# Nanobody design review: a Roseobacteraceae thioesterase domain-containing protein

The target is a thioesterase domain-containing protein from Roseobacteraceae.

Target sequence: MLRDCEPSGIVFLPRYFDMVHTVIENWLDEALDWPMSQIQGSDGLSVPFVNISADFPAPSRLGDRLTWRLAVREMRRSSMWLELTGTTGAETRVEVTGTLVLSEAVALRTRRWPDAITERVKDYLVAPDGKARKIAE

Starting nanobody, numbered sequentially along the chain: QLQLVESGGGLVQAGGSMRLSCAASGSVSNNIMGWHRQAPGKQRELVAAYTSFLTSYDDSVKGRFTISRDNTKNTVYLQMNSLKVEDTAVYYCARVDFGLEDDLPYWGQGTQVTVSS

The predicted pose of the binder on its target:
Amino acid sequence: MLRDCEPSGIVFLPRYFDMVHTVIENWLDEALDWPMSQIQGSDGLSVPFVNISADFPAPSRLGDRLTWRLAVREMRRSSMWLELTGTTGAETRVEVTGTLVLSEAVALRTRRWPDAITERVKDYLVAPDGKARKIAE
Amino acid sequence: QLQLVESGGGLVQAGGSMRLSCAASGSVSNNIMGWHRQAPGKQRELVAAYTSFLTSYDDSVKGRFTISRDNTKNTVYLQMNSLKVEDTAVYYCARVDFGLEDDLPYWGQGTQVTVSS
Repeated sequence: MLRDCEPSGIVFLPRYFDMVHTVIENWLDEALDWPMSQIQGSDGLSVPFVNISADFPAPSRLGDRLTWRLAVREMRRSSMWLELTGTTGAETRVEVTGTLVLSEAVALRTRRWPDAITERVKDYLVAPDGKARKIAE
Repeated sequence: QLQLVESGGGLVQAGGSMRLSCAASGSVSNNIMGWHRQAPGKQRELVAAYTSFLTSYDDSVKGRFTISRDNTKNTVYLQMNSLKVEDTAVYYCARVDFGLEDDLPYWGQGTQVTVSS
């Protein structure tokens, strides 16, 4: 659909943030066995960004398929500093860093990550100079 | 060290408006910032909170209160409209820093808001 691109075929900036949210939600569900419906529903929680930064070494175009890789650089009691990289072939198109926090959905009161989640995140926990792990195409 | 100083409280008639300010000695843009209140004889409760991308309000103030910020002044605001007597409380500004084992908020000293009927 063209509504996510400007006339030049370059992906519009708000569309990238939508992609990042989708990638994160899918990662929580598929890699961590923690779907957003459970997080927001029965658990009454949310996982918002407290900050996010993106860099665009090369623009993506309509029809480009991004391969997403994720590294968790640090996991704290209730927060997680992560990096996402979107590539086409060998070319990096987007680099995202940000901090997620686990909080009560209503109160934004922070909550400790469940032990099961901390355990599953270990597959993605990488030193700052280490390589991110593929999570989506 | 981080300092949070609330101001703008006072006496106001029911139905009136008031804006609280929280001046921070450091950045307010990369943390959870919030306003809490404590009425006499009650527990401190969250009123409003924000990150750079999300705001949250207690149901009792939704539609009446608005949290905002001015990053150039490291200041967080709470605009309170359609005030009710039950909004009477000491209002506290808070900043949550994320630790390995503890995420306790840093609190300001509070500012009194009194709503008269």

Every structure and binding outcome here comes from computation rather than experiment.

## CDR2 and CDR3 at target V50 and R77

The first trial changes S to N at position 52 in CDR2, where the serine only grazes target V50. The mutant is predicted to bind about as well as the starting design. The asparagine forms a hydrogen bond to the backbone of target V50, while binder F53 loses its packing against target N51. The gain and loss may cancel, and the edit is not kept.

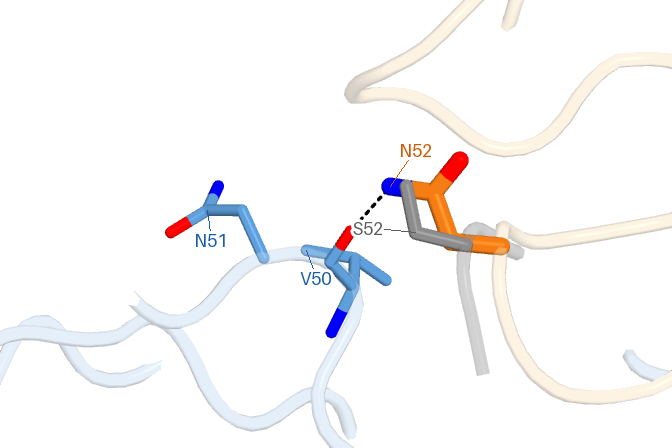
S to N at position 52, with the old side chain in gray, the new one in orange, and target V50 and N51 in blue. Dashes in these pictures mark polar contacts in a single prediction; the discussion ignores those that don't recur across predictions.

The next edit is D to P at position 102 in CDR3, where the aspartate makes marginal contact with target R77. Its predicted effect is strongly affinity-reducing. The variant cannot be placed reliably on the target. Since the aspartate touches so little, proline's rigid backbone may be distorting the loop, and the starting design stays.

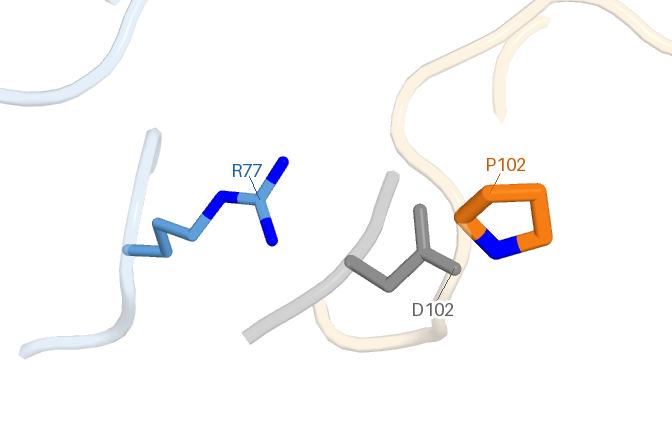
D to P at position 102, beside target R77.

Back in CDR2, T to L at position 51 replaces a threonine that hydrogen-bonds to the backbone of target F49 and rests against target V50. The variant shows improved binding in the prediction. The leucine lies against target L108, as binder L54 now does, and binder S52 takes over the bond to F49. Binder L46, A49 and F53 lose their packing with target A107, L108 and N51, respectively. A larger nonpolar side chain probably suits this hydrophobic patch, especially with a neighbor to satisfy the target backbone. This becomes the best design so far.

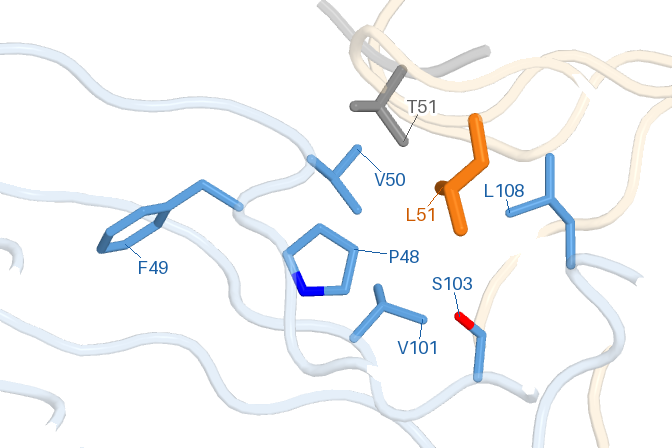
T to L at position 51, among target P48, F49, V50, V101, S103 and L108.

## CDR3 and CDR1 along the target's strands and R76–S78 loop

The edit F to L at position 98 alters a CDR3 residue that sits against target V50, S79, V101 and T110, with its backbone hydrogen-bonded to target R76. Edited this way, the binder is expected to bind less strongly than the best design so far. Leucine retains only S79 and V101. Binder L51 gains contact with target V101, but binder N30 loses its hydrogen bond to target N51, and binder D103 its packing with target T110. Leucine seems too small to span the surface the ring covers, and F98 stays.

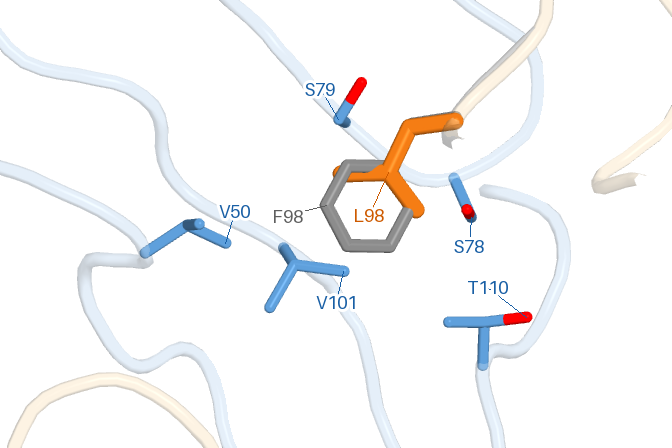
F to L at position 98, with target V50, S78, S79, V101 and T110.

Further along CDR3, D to Q at position 103 replaces an aspartate that forms a salt bridge with target R77, hydrogen-bonds to target S78 and T110, and also leans on T110. By prediction, the mutant should bind far less avidly than the best design so far. No dependable bound arrangement emerges. Glutamine is neutral and longer, so it cannot make the salt bridge and probably fits the hydrogen bonds poorly. The edit is dropped.

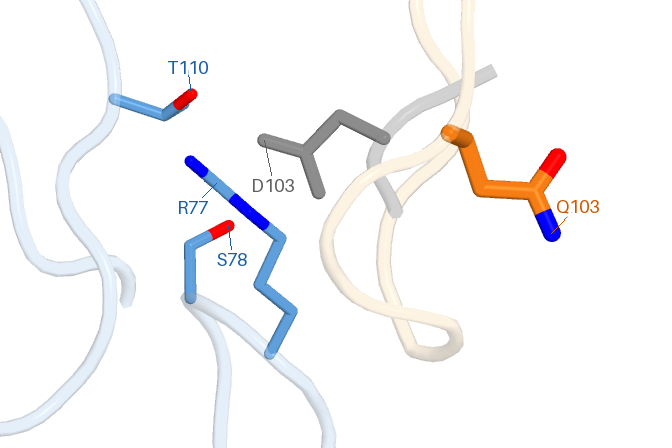
D to Q at position 103, laid onto the earlier design's pose near target R77, S78 and T110.

In CDR1, N to L at position 30 changes a residue that lies against target N51 and hydrogen-bonds to it. The computed verdict is affinity-reducing. Leucine finds no lasting partner on the target, and binder D103 loses its packing with target T110. The amide of target N51 likely prefers a polar neighbor to a hydrocarbon of similar size, and N30 is retained.

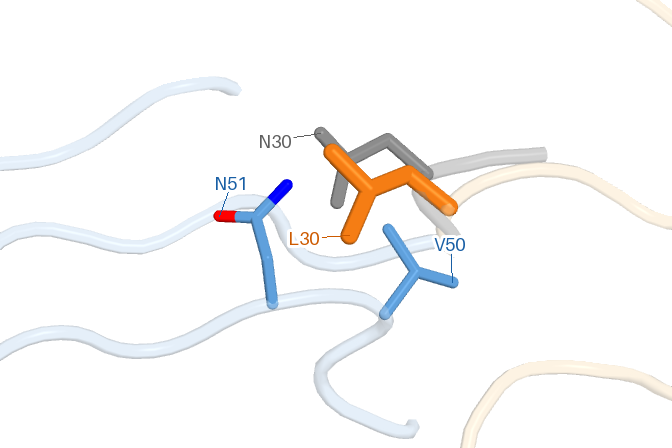
N to L at position 30, near target V50 and N51.

The next trial makes the edit F to M at position 98, again replacing the ring that meets target V50, S79, V101 and T110. The variant shows reduced binding in the model. Methionine reaches S79, V101 and T110, but misses V50 and the backbone bond to target R76. Binder L46 and A49 regain target A107 and L108, and binder S52 bonds to the V50 backbone. Meanwhile, binder N30 loses its bond to target N51, and binder L54 its contact with L108. A flexible chain appears to be an incomplete substitute for a broad, flat ring, and the edit is set aside.

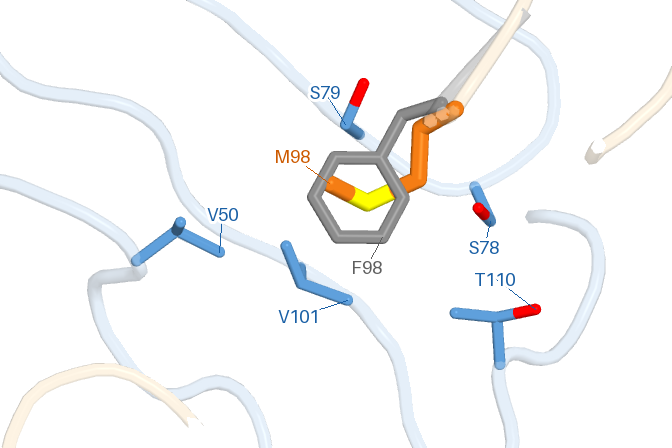
F to M at position 98, with target V50, S78, S79, V101 and T110.

With F to A at position 98, the ring over those same target residues gives way to a methyl group. With this edit, the binder is predicted to bind much less strongly than the best design so far. The model finds no convincing placement for it. Alanine presumably leaves empty the space that leucine and methionine partly fill, so F98 remains.

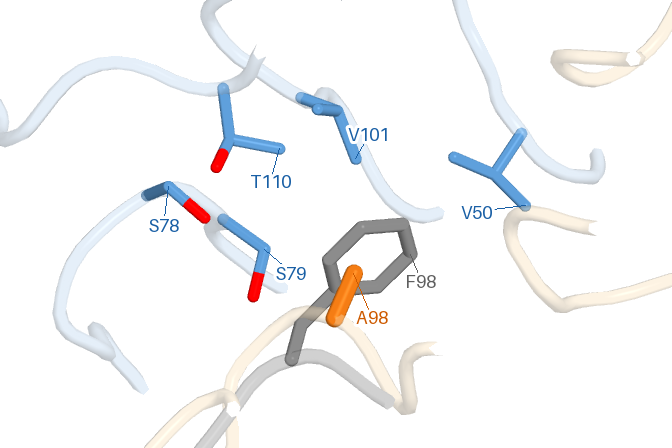
F to A at position 98, laid onto the earlier design's pose with target V50, S78, S79, V101 and T110.

Nearby, L to D at position 100 changes a CDR3 residue that rests against target R76 and shares a backbone-to-backbone hydrogen bond with target R77. The mutant is expected to bind less avidly than the best design so far. The aspartate only brushes R77, binder G99 also loses its backbone bond to R77, and binder N30 no longer packs against target N51. Although an acid beside arginines looks attractive, leucine's packing along R76 may be what holds the backbones together. The edit is not kept.

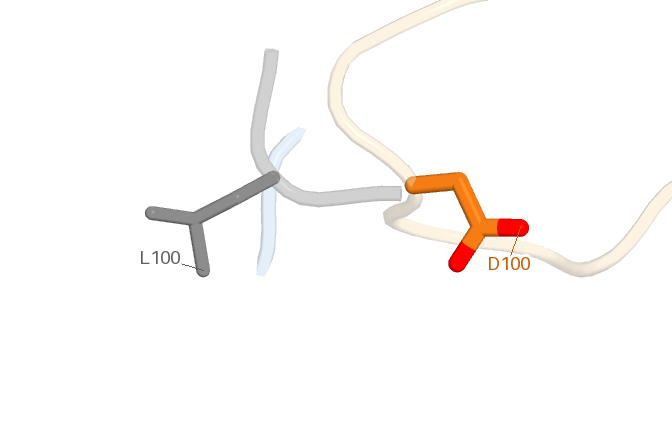
L to D at position 100, with the old binder laid onto the new pose and no target residue close enough to draw.

## CDR2 between target L108 and the F49–V50 backbone

The edit A to Y at position 49 involves a CDR2 alanine in slight contact with target L108. The prediction labels it strongly affinity-reducing. The variant yields no trustworthy complex, so its contacts are unknown. Tyrosine plausibly crowds the target loop around L108, where alanine fits, and A49 stays.

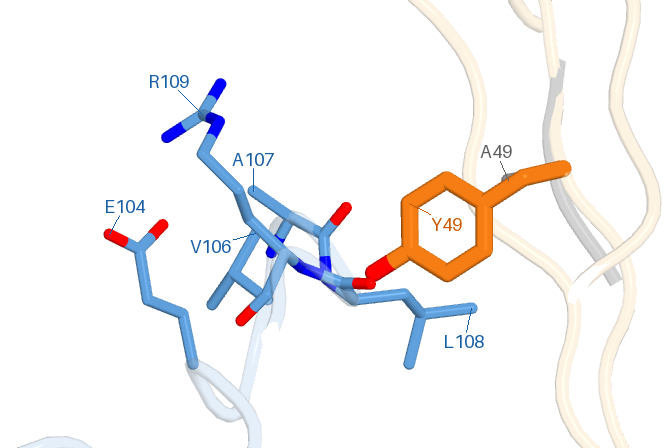
A to Y at position 49, laid onto the earlier design's pose beside target E104, V106, A107, L108 and R109.

The edit S to N at position 52 now returns with L51 in place, where the serine bonds to the backbone of target F49 and touches target V50. The variant shows improved predicted binding. Asparagine hydrogen-bonds to the backbones of both F49 and V50, and binder A49 settles against target L108. Binder N30 loses its contacts with target N51, and binder D103 its packing with target T110. The same edit is neutral beside T51, which itself bonds to F49, so L51 may free that site for the amide to use. The variant with L51 and N52 becomes the best design so far.

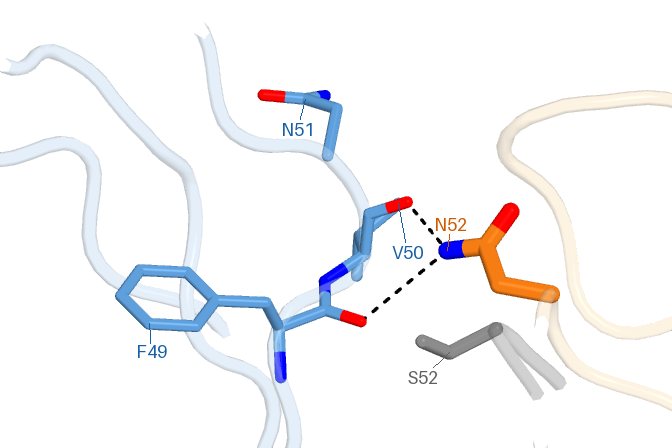
S to N at position 52, beside target F49, V50 and N51.

## CDR1 and CDR3 around target V50, L108 and T110

In CDR1, N to Y at position 31 replaces an asparagine that just skims target V50. So edited, the binder is expected to bind more strongly than the best design so far. The tyrosine has no consistent contact with the target, and the contacts do not explain the gain. Y31 is carried forward with L51 and N52.

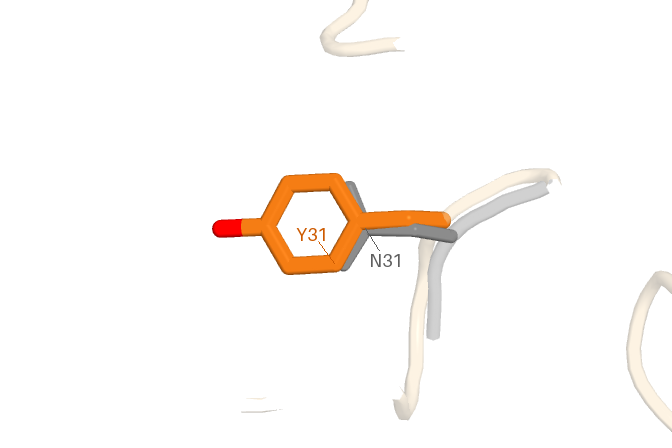
N to Y at position 31, with no target residue close enough to draw.

Next comes I to L at position 32, where the CDR1 isoleucine now lies against target L108. By prediction, the mutant should bind less avidly than the best design so far. Leucine still meets L108 and binder S56 gains a bond to the backbone of target V106, but binder N52 loses its bond to the target V50 backbone. The exact shape of isoleucine may help seat the neighboring CDR2, and the edit is dropped.

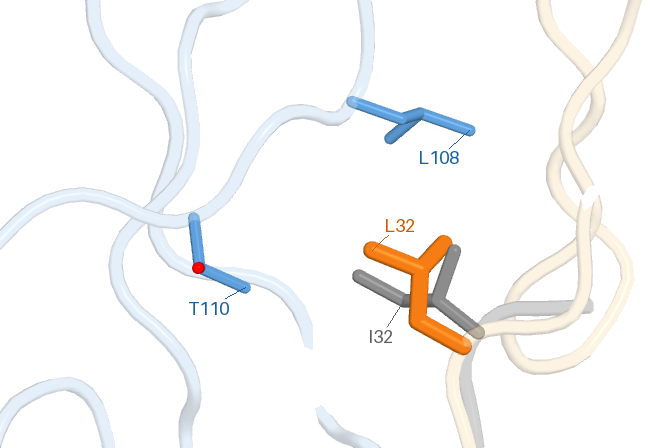
I to L at position 32, near target L108 and T110.

In CDR3, F to P at position 98 replaces the ring that still covers target V50, S79, V101 and T110. The modelled effect is strongly affinity-reducing. No reliable binding geometry is found. Proline lacks the reach of phenylalanine and may also bend the loop away from target R77, so F98 is kept.

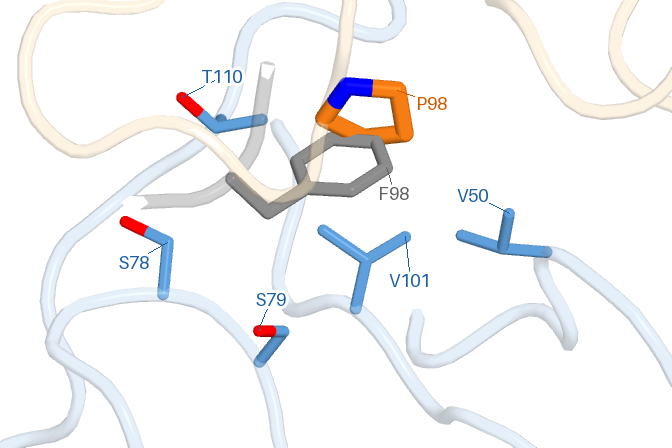
F to P at position 98, with target V50, S78, S79, V101 and T110.

The edit I to V at position 32 shortens the CDR1 side chain that rests against target L108. The variant shows reduced computed binding relative to the best design so far. Valine makes only glancing contact with target L108 and T110. Taken with the leucine result, this suggests that the position needs both the length and the branching pattern of isoleucine, which stays.

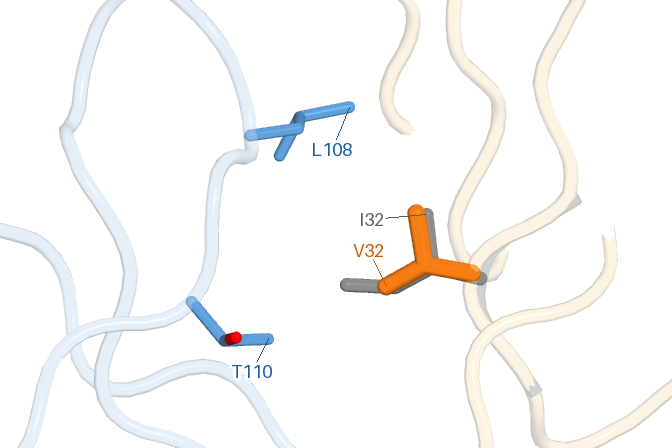
I to V at position 32, near target L108 and T110.

## The whole interface

The best design overall combines N to Y at position 31, T to L at position 51 and S to N at position 52. It is predicted to bind far better than the start, with moderate confidence in the modelled interface.

Its sequence: QLQLVESGGGLVQAGGSMRLSCAASGSVSNYIMGWHRQAPGKQRELVAAYLNFLTSYDDSVKGRFTISRDNTKNTVYLQMNSLKVEDTAVYYCARVDFGLEDDLPYWGQGTQVTVSS

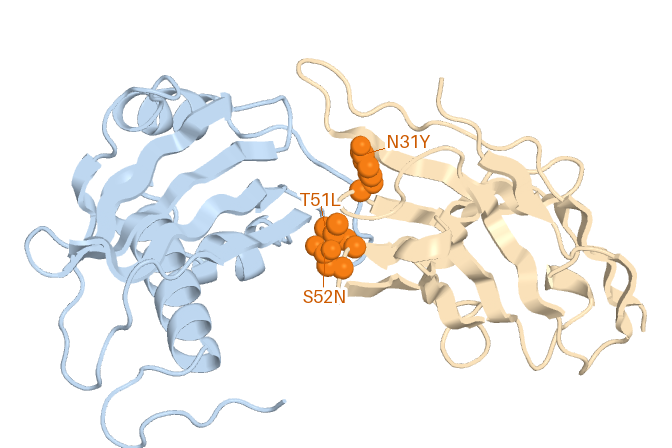
The whole final complex, with the target in pale blue, the binder in pale orange and the side chains that differ from the start as orange spheres.

In CDR3, the predictions favor phenylalanine at position 98 to span target V50, S79, V101 and T110. They also favor a short acid at 103 for target R77, S78 and T110, and leucine at 100 against target R76, where the backbones of binder G99 and L100 pair with that of R77.

Around target L108, they favor closely fitted nonpolar side chains, namely binder I32, A49 and L51. With L51 present, an amide at 52 suits the backbone of target F49 and V50. Tyrosine at 31 is preferred for no evident structural reason, and asparagine at 30 fares better than leucine. The changes to avoid are smaller or nonaromatic replacements at 98, loss of the acid at 103, aspartate at 100, proline at 98 or 102, a bulky ring at 49, and even leucine or valine at 32.